The binder, an antibody Fv, covers a surface of helices and adjoining loops on a glutaredoxin-like domain (DUF836) from Nitrincola, where leucines and a proline lie among glutamates, glutamines and a histidine. All structures and binding effects described here are computed, not measured.

Target sequence: MLKLELMSTEGCHLCDEAEAVLQLSLPADQVEIDWVDIAYDDALMDQFATRIPVLYCPSTAQALDWPFSPEDVHAFLTSVLEG

Starting design: VH: QVQLKESGPGLVAPSQSLSITCTVSGLDLSKISMNWVRQPPGKGLEWLGMIFGKGFITYNSTLKSRLSISKDNSKSQIFLKMNSLQTIDDARYYCVRVNMKLPSLDYWGQGTLVTVSA VL: QAVVTQESALTTSPGETVTLTCRSSTGAITTAYYANWVQEKPDHLFTGLIGATSNRLPGVPARFSGSLIGDKAALTITGAQTEDEAIYFCALYHQLVWVFGGGTKLTVL

Residues are numbered sequentially along each chain, without an antibody numbering scheme. Each step mutates the parent, the best design so far, and is compared with it.

## Step 1: Light-chain Y93F and H94F

In CDR-L3, Y93 rests against target H74, and H94 hydrogen-bonds to the backbone of target L24. What happens when both become phenylalanine?

Prediction: The modelled interaction gets stronger, and both mutations are kept. F93 still meets H74, while F94 has no steady partner. Heavy-chain M100 gains packing against target H74, and light-chain L96 against target L26. Position 93 may suit a less polar ring, but this step cannot separate the mutations.

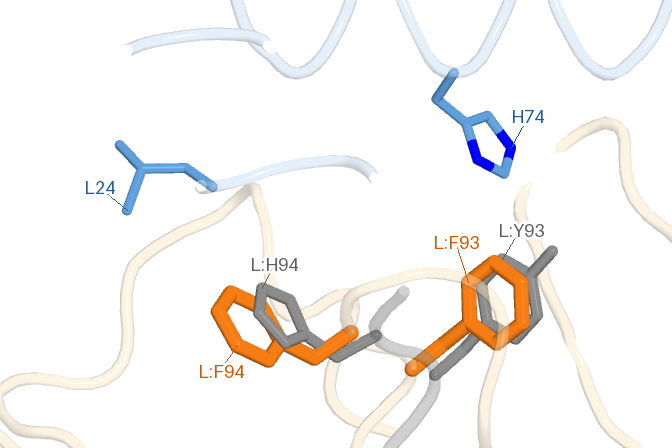
Light-chain Y93F and H94F, with old side chains in gray, new ones in orange, and target L24 and H74 in blue. Here and below, any dashes link polar atoms that lie close in one sampled model; the description keeps to bonds found in a majority of the models.

## Step 2: Heavy-chain I57N and T58H

In CDR-H2, I57 grazes target Q30 and T58 lies against it. Do asparagine and histidine improve on them?

Prediction: The calculation finds little difference, so the parent stays. H58 hydrogen-bonds to Q30 and reaches target P27, while N57 makes no lasting contact. Heavy-chain K64 also meets Q30, but the packing gained in step 1 disappears, perhaps cancelling the benefit.

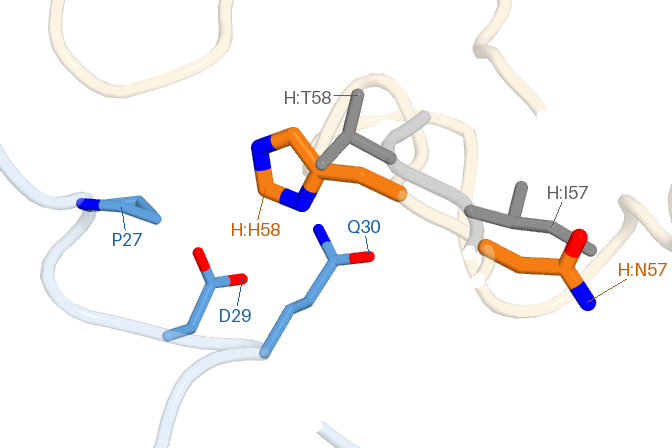
Heavy-chain I57N and T58H near target P27, D29 and Q30.

## Step 3: Heavy-chain K54Y

K54 in CDR-H2 lies against target L81 and E82, its backbone hydrogen-bonded to that of L81. How does tyrosine fare here?

Prediction: It is strongly disfavored by the calculation and is dropped. No reliable pose emerges, so contacts cannot explain why. A rigid ring may not fit where flexible lysine does.

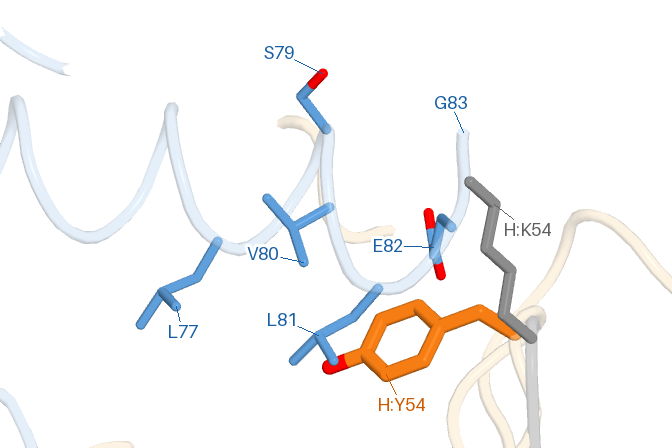
Heavy-chain K54Y laid onto the parent's pose, near target V80, L81 and E82.

## Step 4: Heavy-chain F56V and light-chain Q95I

F56 in CDR-H2 covers target M1, L2, V31 and L81. Q95 in CDR-L3 lies along target S25, L26 and P27 and hydrogen-bonds to the backbone of Q23. What do branched hydrocarbon side chains do here?

Prediction: The modelled interaction gets much weaker, and the parent stands. V56 retains only L81. I95 gains a backbone hydrogen bond to target H74 but loses Q23 and P27. Reduced hydrophobic coverage, the missing amide or both could be responsible.

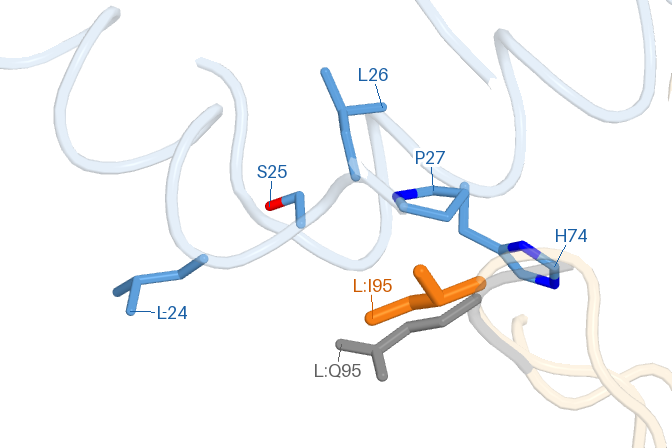
Light-chain Q95I near target S25, L26, P27 and H74, with the parent laid onto the new pose.

## Step 5: Heavy-chain F56I and N99I

F56 touches target M1, L2, V31 and L81, whereas N99 in CDR-H3 has no steady target contact. What if both become isoleucine?

Prediction: The pair is favored by the calculation and enters the parent. I56 keeps M1, L2 and L81, suggesting that it spans this hydrophobic patch better than valine. I99 finds no steady partner, and heavy-chain M100 loses its packing against target H74. The contacts do not explain the gain, and neither mutation can be credited alone.

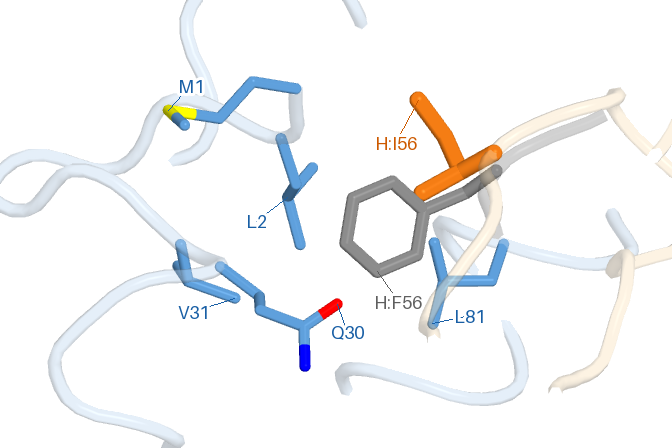
Heavy-chain F56I among target M1, L2, V31 and L81.

## Step 6: Heavy-chain G53S and light-chain L96Q

G53 in CDR-H2 brushes target L81 and E82, while L96 in CDR-L3 sits against target P27, L77 and L81. What follows from adding polar groups?

Prediction: A much weaker modelled interaction rules the pair out. S53 meets E82 and heavy-chain K54 hydrogen-bonds to the backbone of target V80, but Q96 loses L81. An amide may suit this nonpolar patch poorly, or the heavy-chain loop may need glycine's flexibility.

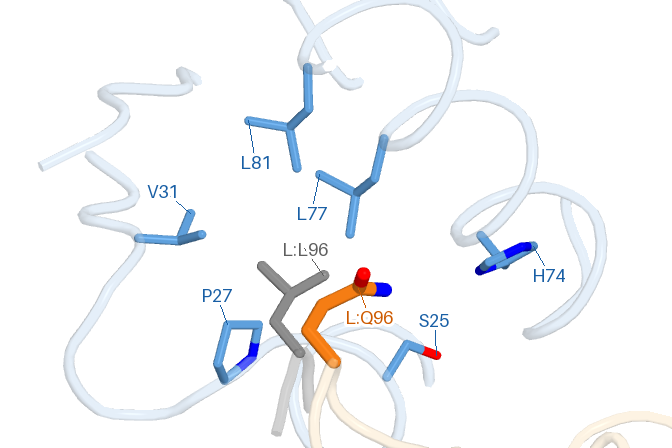
Light-chain L96Q with target P27, L77 and L81.

## Step 7: Heavy-chain F52K and M100L

F52 in CDR-H2 rests on target L81. M100 in CDR-H3 touches target E82 and makes a backbone hydrogen bond to target H74. How do lysine and leucine compare?

Prediction: Together they are heavily disfavored by the calculation, and neither is kept. There is no dependable pose to inspect. A charge beside L81 is a plausible cost, though this step does not isolate it.

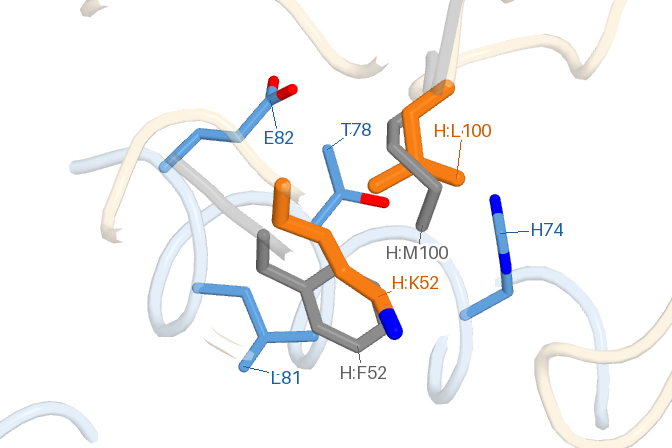
Heavy-chain F52K and M100L with target H74, T78, L81 and E82.

## Step 8: Heavy-chain F52L and light-chain A32H

F52 contacts target L81, and A32 in CDR-L1 only skims target P70 and E71. Does shrinking one and enlarging the other help?

Prediction: The modelled interaction gets far weaker, so the parent remains. L52 still touches L81, while H32 packs against P70 and E71 and makes a backbone hydrogen bond to E71. Despite some gains elsewhere, contacts with target S25 and L77 go, as does the backbone hydrogen bond from heavy-chain Y59 to target Q30. This suggests an unhelpful shift across the interface.

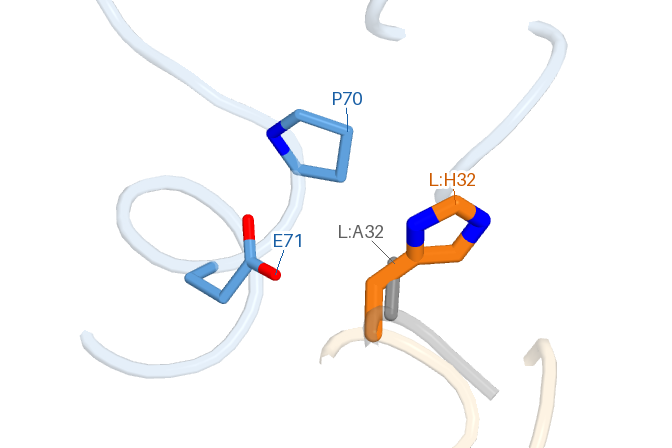
Light-chain A32H beside target P70 and E71.

## Step 9: Heavy-chain S33R and K101R

S33 in CDR-H1 hydrogen-bonds to target E82 through both backbone and side chain. K101 in CDR-H3 lightly touches target H74 and T78. Does arginine suit these sites?

Prediction: The calculation strongly disfavors the pair, which is discarded without yielding a trustworthy pose. Although arginine complements glutamate in charge, it may be too long to replace a serine so close to E82. The role of K101R is unresolved.

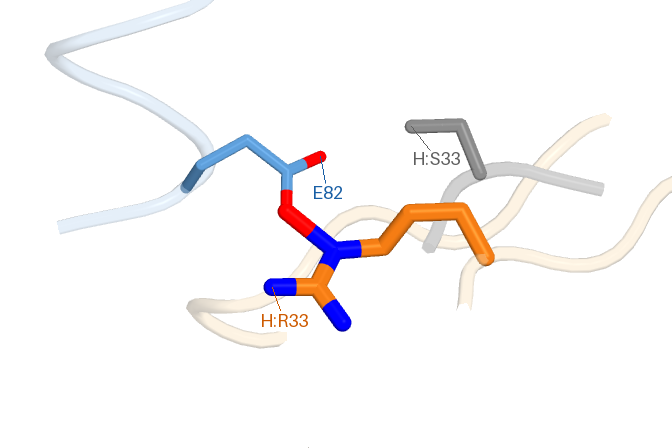
Heavy-chain S33R next to target E82.

## Step 10: Heavy-chain T58I and M100W

T58 touches target Q30, while M100 meets target E82 and bonds through its backbone to target H74. What does added hydrophobic bulk bring?

Prediction: The modelled interaction weakens sharply, and the parent is retained. I58 only grazes target Q30 and V31. W100 touches target T78 and E82 but loses the H74 hydrogen bond, possibly because its large ring displaces the loop. Either mutation could contribute.

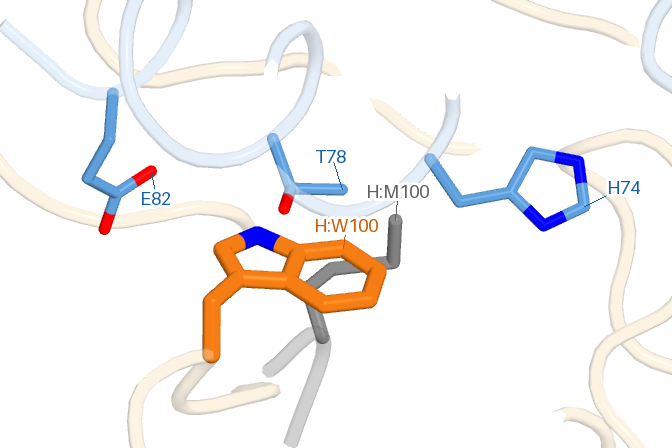
Heavy-chain M100W with target H74, T78 and E82.

## Step 11: Light-chain Y34R

Y34 in CDR-L1 leans on target H74, near target E71. Is a positive charge a good trade for its ring?

Prediction: Arginine is disfavored by the calculation and is not kept. It forms a salt bridge with E71 and still touches H74, and light-chain F94 reaches target L24. These gains may fail to repay the loss of aromatic packing and the cost of stripping water from the charges.

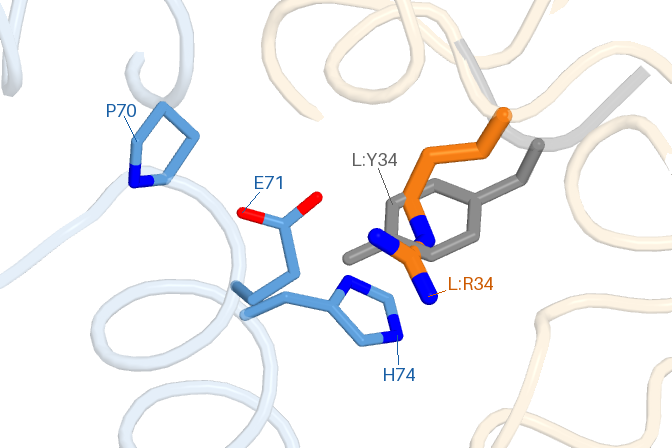
Light-chain Y34R near target P70, E71 and H74.

## Step 12: Heavy-chain P103N and light-chain F93Q

P103 in CDR-H3 and F93 in CDR-L3 both press against target H74. How do amides perform in place of their rings?

Prediction: They are strongly disfavored by the calculation, leaving the parent in place. The pose is too uncertain to interpret. H74 may need nonpolar neighbours, and proline may also hold its loop in shape.

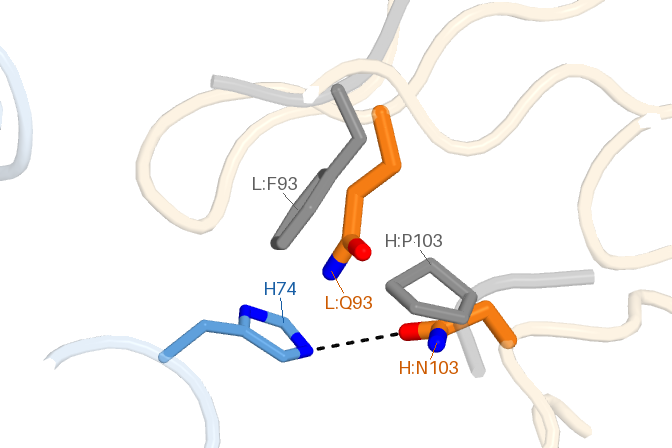
Heavy-chain P103N and light-chain F93Q around target H74.

## Step 13: Heavy-chain F52L and light-chain A32S

F52 lies on target L81, and A32 just reaches target P70 and E71. What happens when F52L is paired with a small serine?

Prediction: The modelled interaction again gets much weaker, and both mutations are dropped. L52 keeps L81 and S32 makes a backbone hydrogen bond to E71, but the links to target Q30 and L77 are lost, as in step 8. The shared F52L is the likelier cause, though position 32 changes both times.

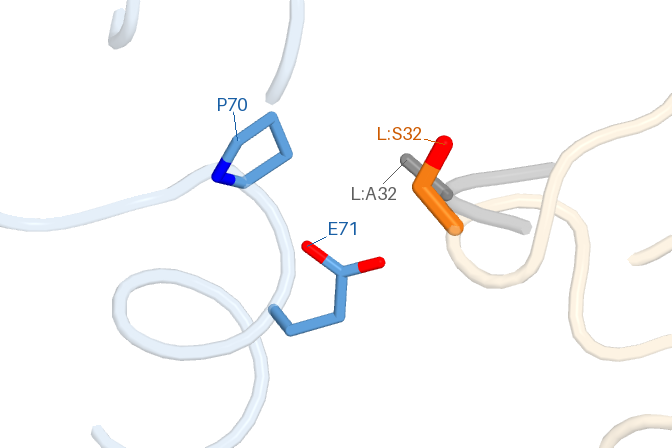
Light-chain A32S beside target P70 and E71.

## Step 14: Heavy-chain M100L

M100 contacts target E82, with its backbone hydrogen-bonded to target H74. What does leucine do on its own?

Prediction: The modelled interaction gets stronger, and M100L joins the parent. L100 preserves those contacts and adds target T78, so its compact, branched shape probably fits the helix better. This also points to F52K as the problem in step 7.

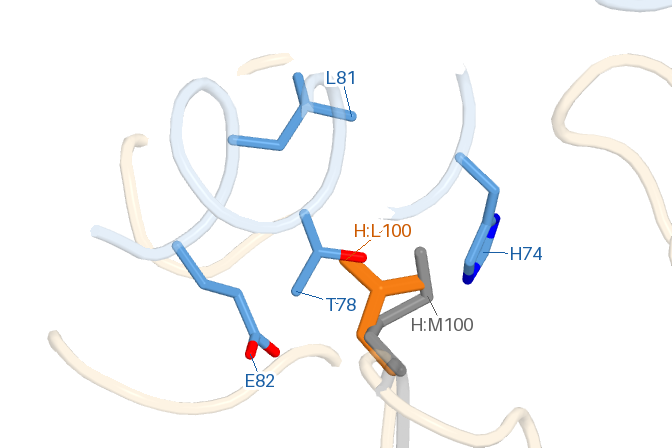
Heavy-chain M100L with target H74, T78, L81 and E82.

## Step 15: Light-chain F93Y

F93 sits against target H74. Does restoring the starting tyrosine matter?

Prediction: The reversal is strongly disfavored by the calculation, so F93 stays. Y93 still touches H74, while heavy-chain Y59 loses its bond to target Q30. The local contacts do not explain so large an effect, but the hydroxyl may be costly to bury. The result supports a contribution from Y93F in step 1.

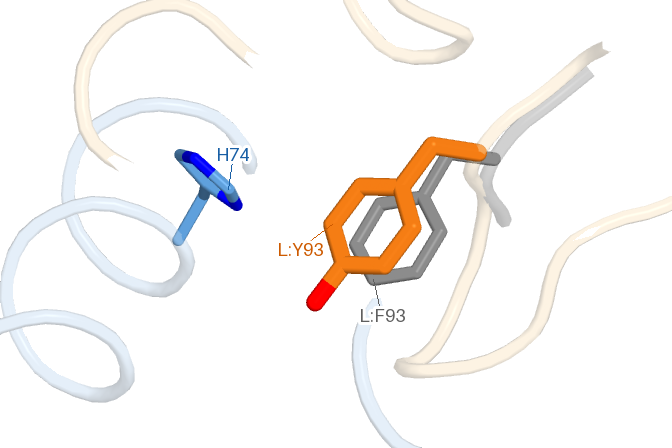
Light-chain F93Y next to target H74.

## Step 16: Heavy-chain P103L and light-chain A32S

P103 rests against target H74, and A32 brushes target P70 and E71. How do leucine and serine fare?

Prediction: The calculation heavily disfavors them, and the parent is unchanged. No credible pose results. Since A32S allows one in step 13 and removing P103 also accompanies an uncertain pose in step 12, the lost proline is the main suspect.

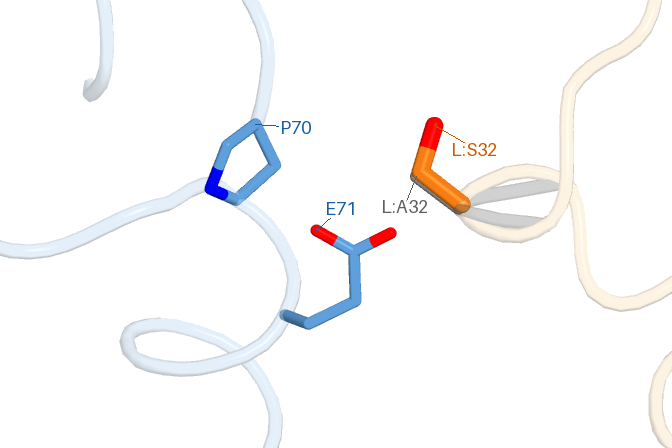
Light-chain A32S laid onto the parent's pose, near target P70 and E71.

## Step 17: Heavy-chain G53N and Y59Q

These CDR-H2 residues form hydrogen bonds through their backbones, G53 to the backbone of target L81 and Y59 to target Q30. What do amide side chains change?

Prediction: The modelled interaction gets far weaker, and the pair is set aside. Q59 keeps its bond, and N53 bonds to the backbone of target E82. However, heavy-chain positions 53 and 54 lose their backbone bonds to L81, and heavy-chain S33 loses its backbone bond to E82. A side chain at 53 probably disturbs this close approach, though Y59Q may contribute.

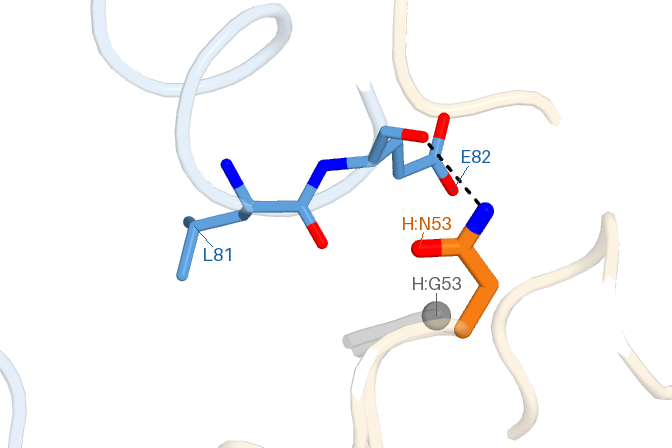
Heavy-chain G53N near target L81 and E82.

## Step 18: Heavy-chain L100N

L100 lies against target T78 and E82 and makes a backbone hydrogen bond to target H74. How does a polar residue of similar size compare?

Prediction: Asparagine is strongly disfavored by the calculation, and leucine stays. N100 keeps the H74 bond and adds one to E82 but loses T78, while light-chain L96 loses target L81. Nonpolar packing appears to be worth more here than the added hydrogen bond.

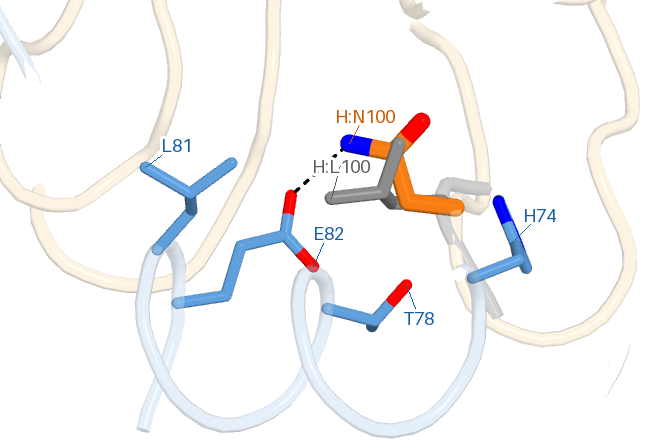
Heavy-chain L100N with target H74, T78 and E82.

## What the predictions favor

The best design comes from step 14 and carries heavy-chain F56I, N99I and M100L with light-chain Y93F and H94F. The calculation strongly favors it over the start and models its interface with confidence.

Final design: VH: QVQLKESGPGLVAPSQSLSITCTVSGLDLSKISMNWVRQPPGKGLEWLGMIFGKGIITYNSTLKSRLSISKDNSKSQIFLKMNSLQTIDDARYYCVRVILKLPSLDYWGQGTLVTVSA VL: QAVVTQESALTTSPGETVTLTCRSSTGAITTAYYANWVQEKPDHLFTGLIGATSNRLPGVPARFSGSLIGDKAALTITGAQTEDEAIYFCALFFQLVWVFGGGTKLTVL

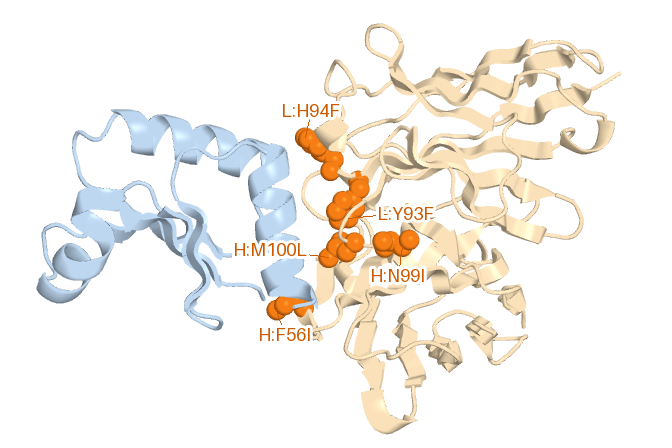
The whole final complex, with the target in pale blue, the binder in pale orange and side chains that differ from the start as orange spheres.

Around target L81 and E82, the predictions favor a close heavy-chain approach: small S33 and G53, aromatic F52 and flexible K54, supported by backbone hydrogen bonds. Heavy-chain I56 and light-chain L96 supply hydrophobic cover nearby. At heavy-chain position 100, leucine does best of the residues tried, reaching target T78 while keeping the backbone bond to H74.

Around target H74, they favor rings: heavy-chain P103, light-chain Y34 and light-chain F93 without a hydroxyl. Hydrogen bonds complete the modelled interface, from light-chain T31 to target E71, light-chain Q95 to target Q23, and the heavy-chain Y59 backbone to target Q30.

The evidence is clearest at heavy-chain 54 and 100 and light-chain 34 and 93, where mutations are tested singly. Overall, the predictions argue against adding bulk where the backbones meet, placing polar groups on hydrophobic patches, and giving up close packing for a new hydrogen bond or salt bridge.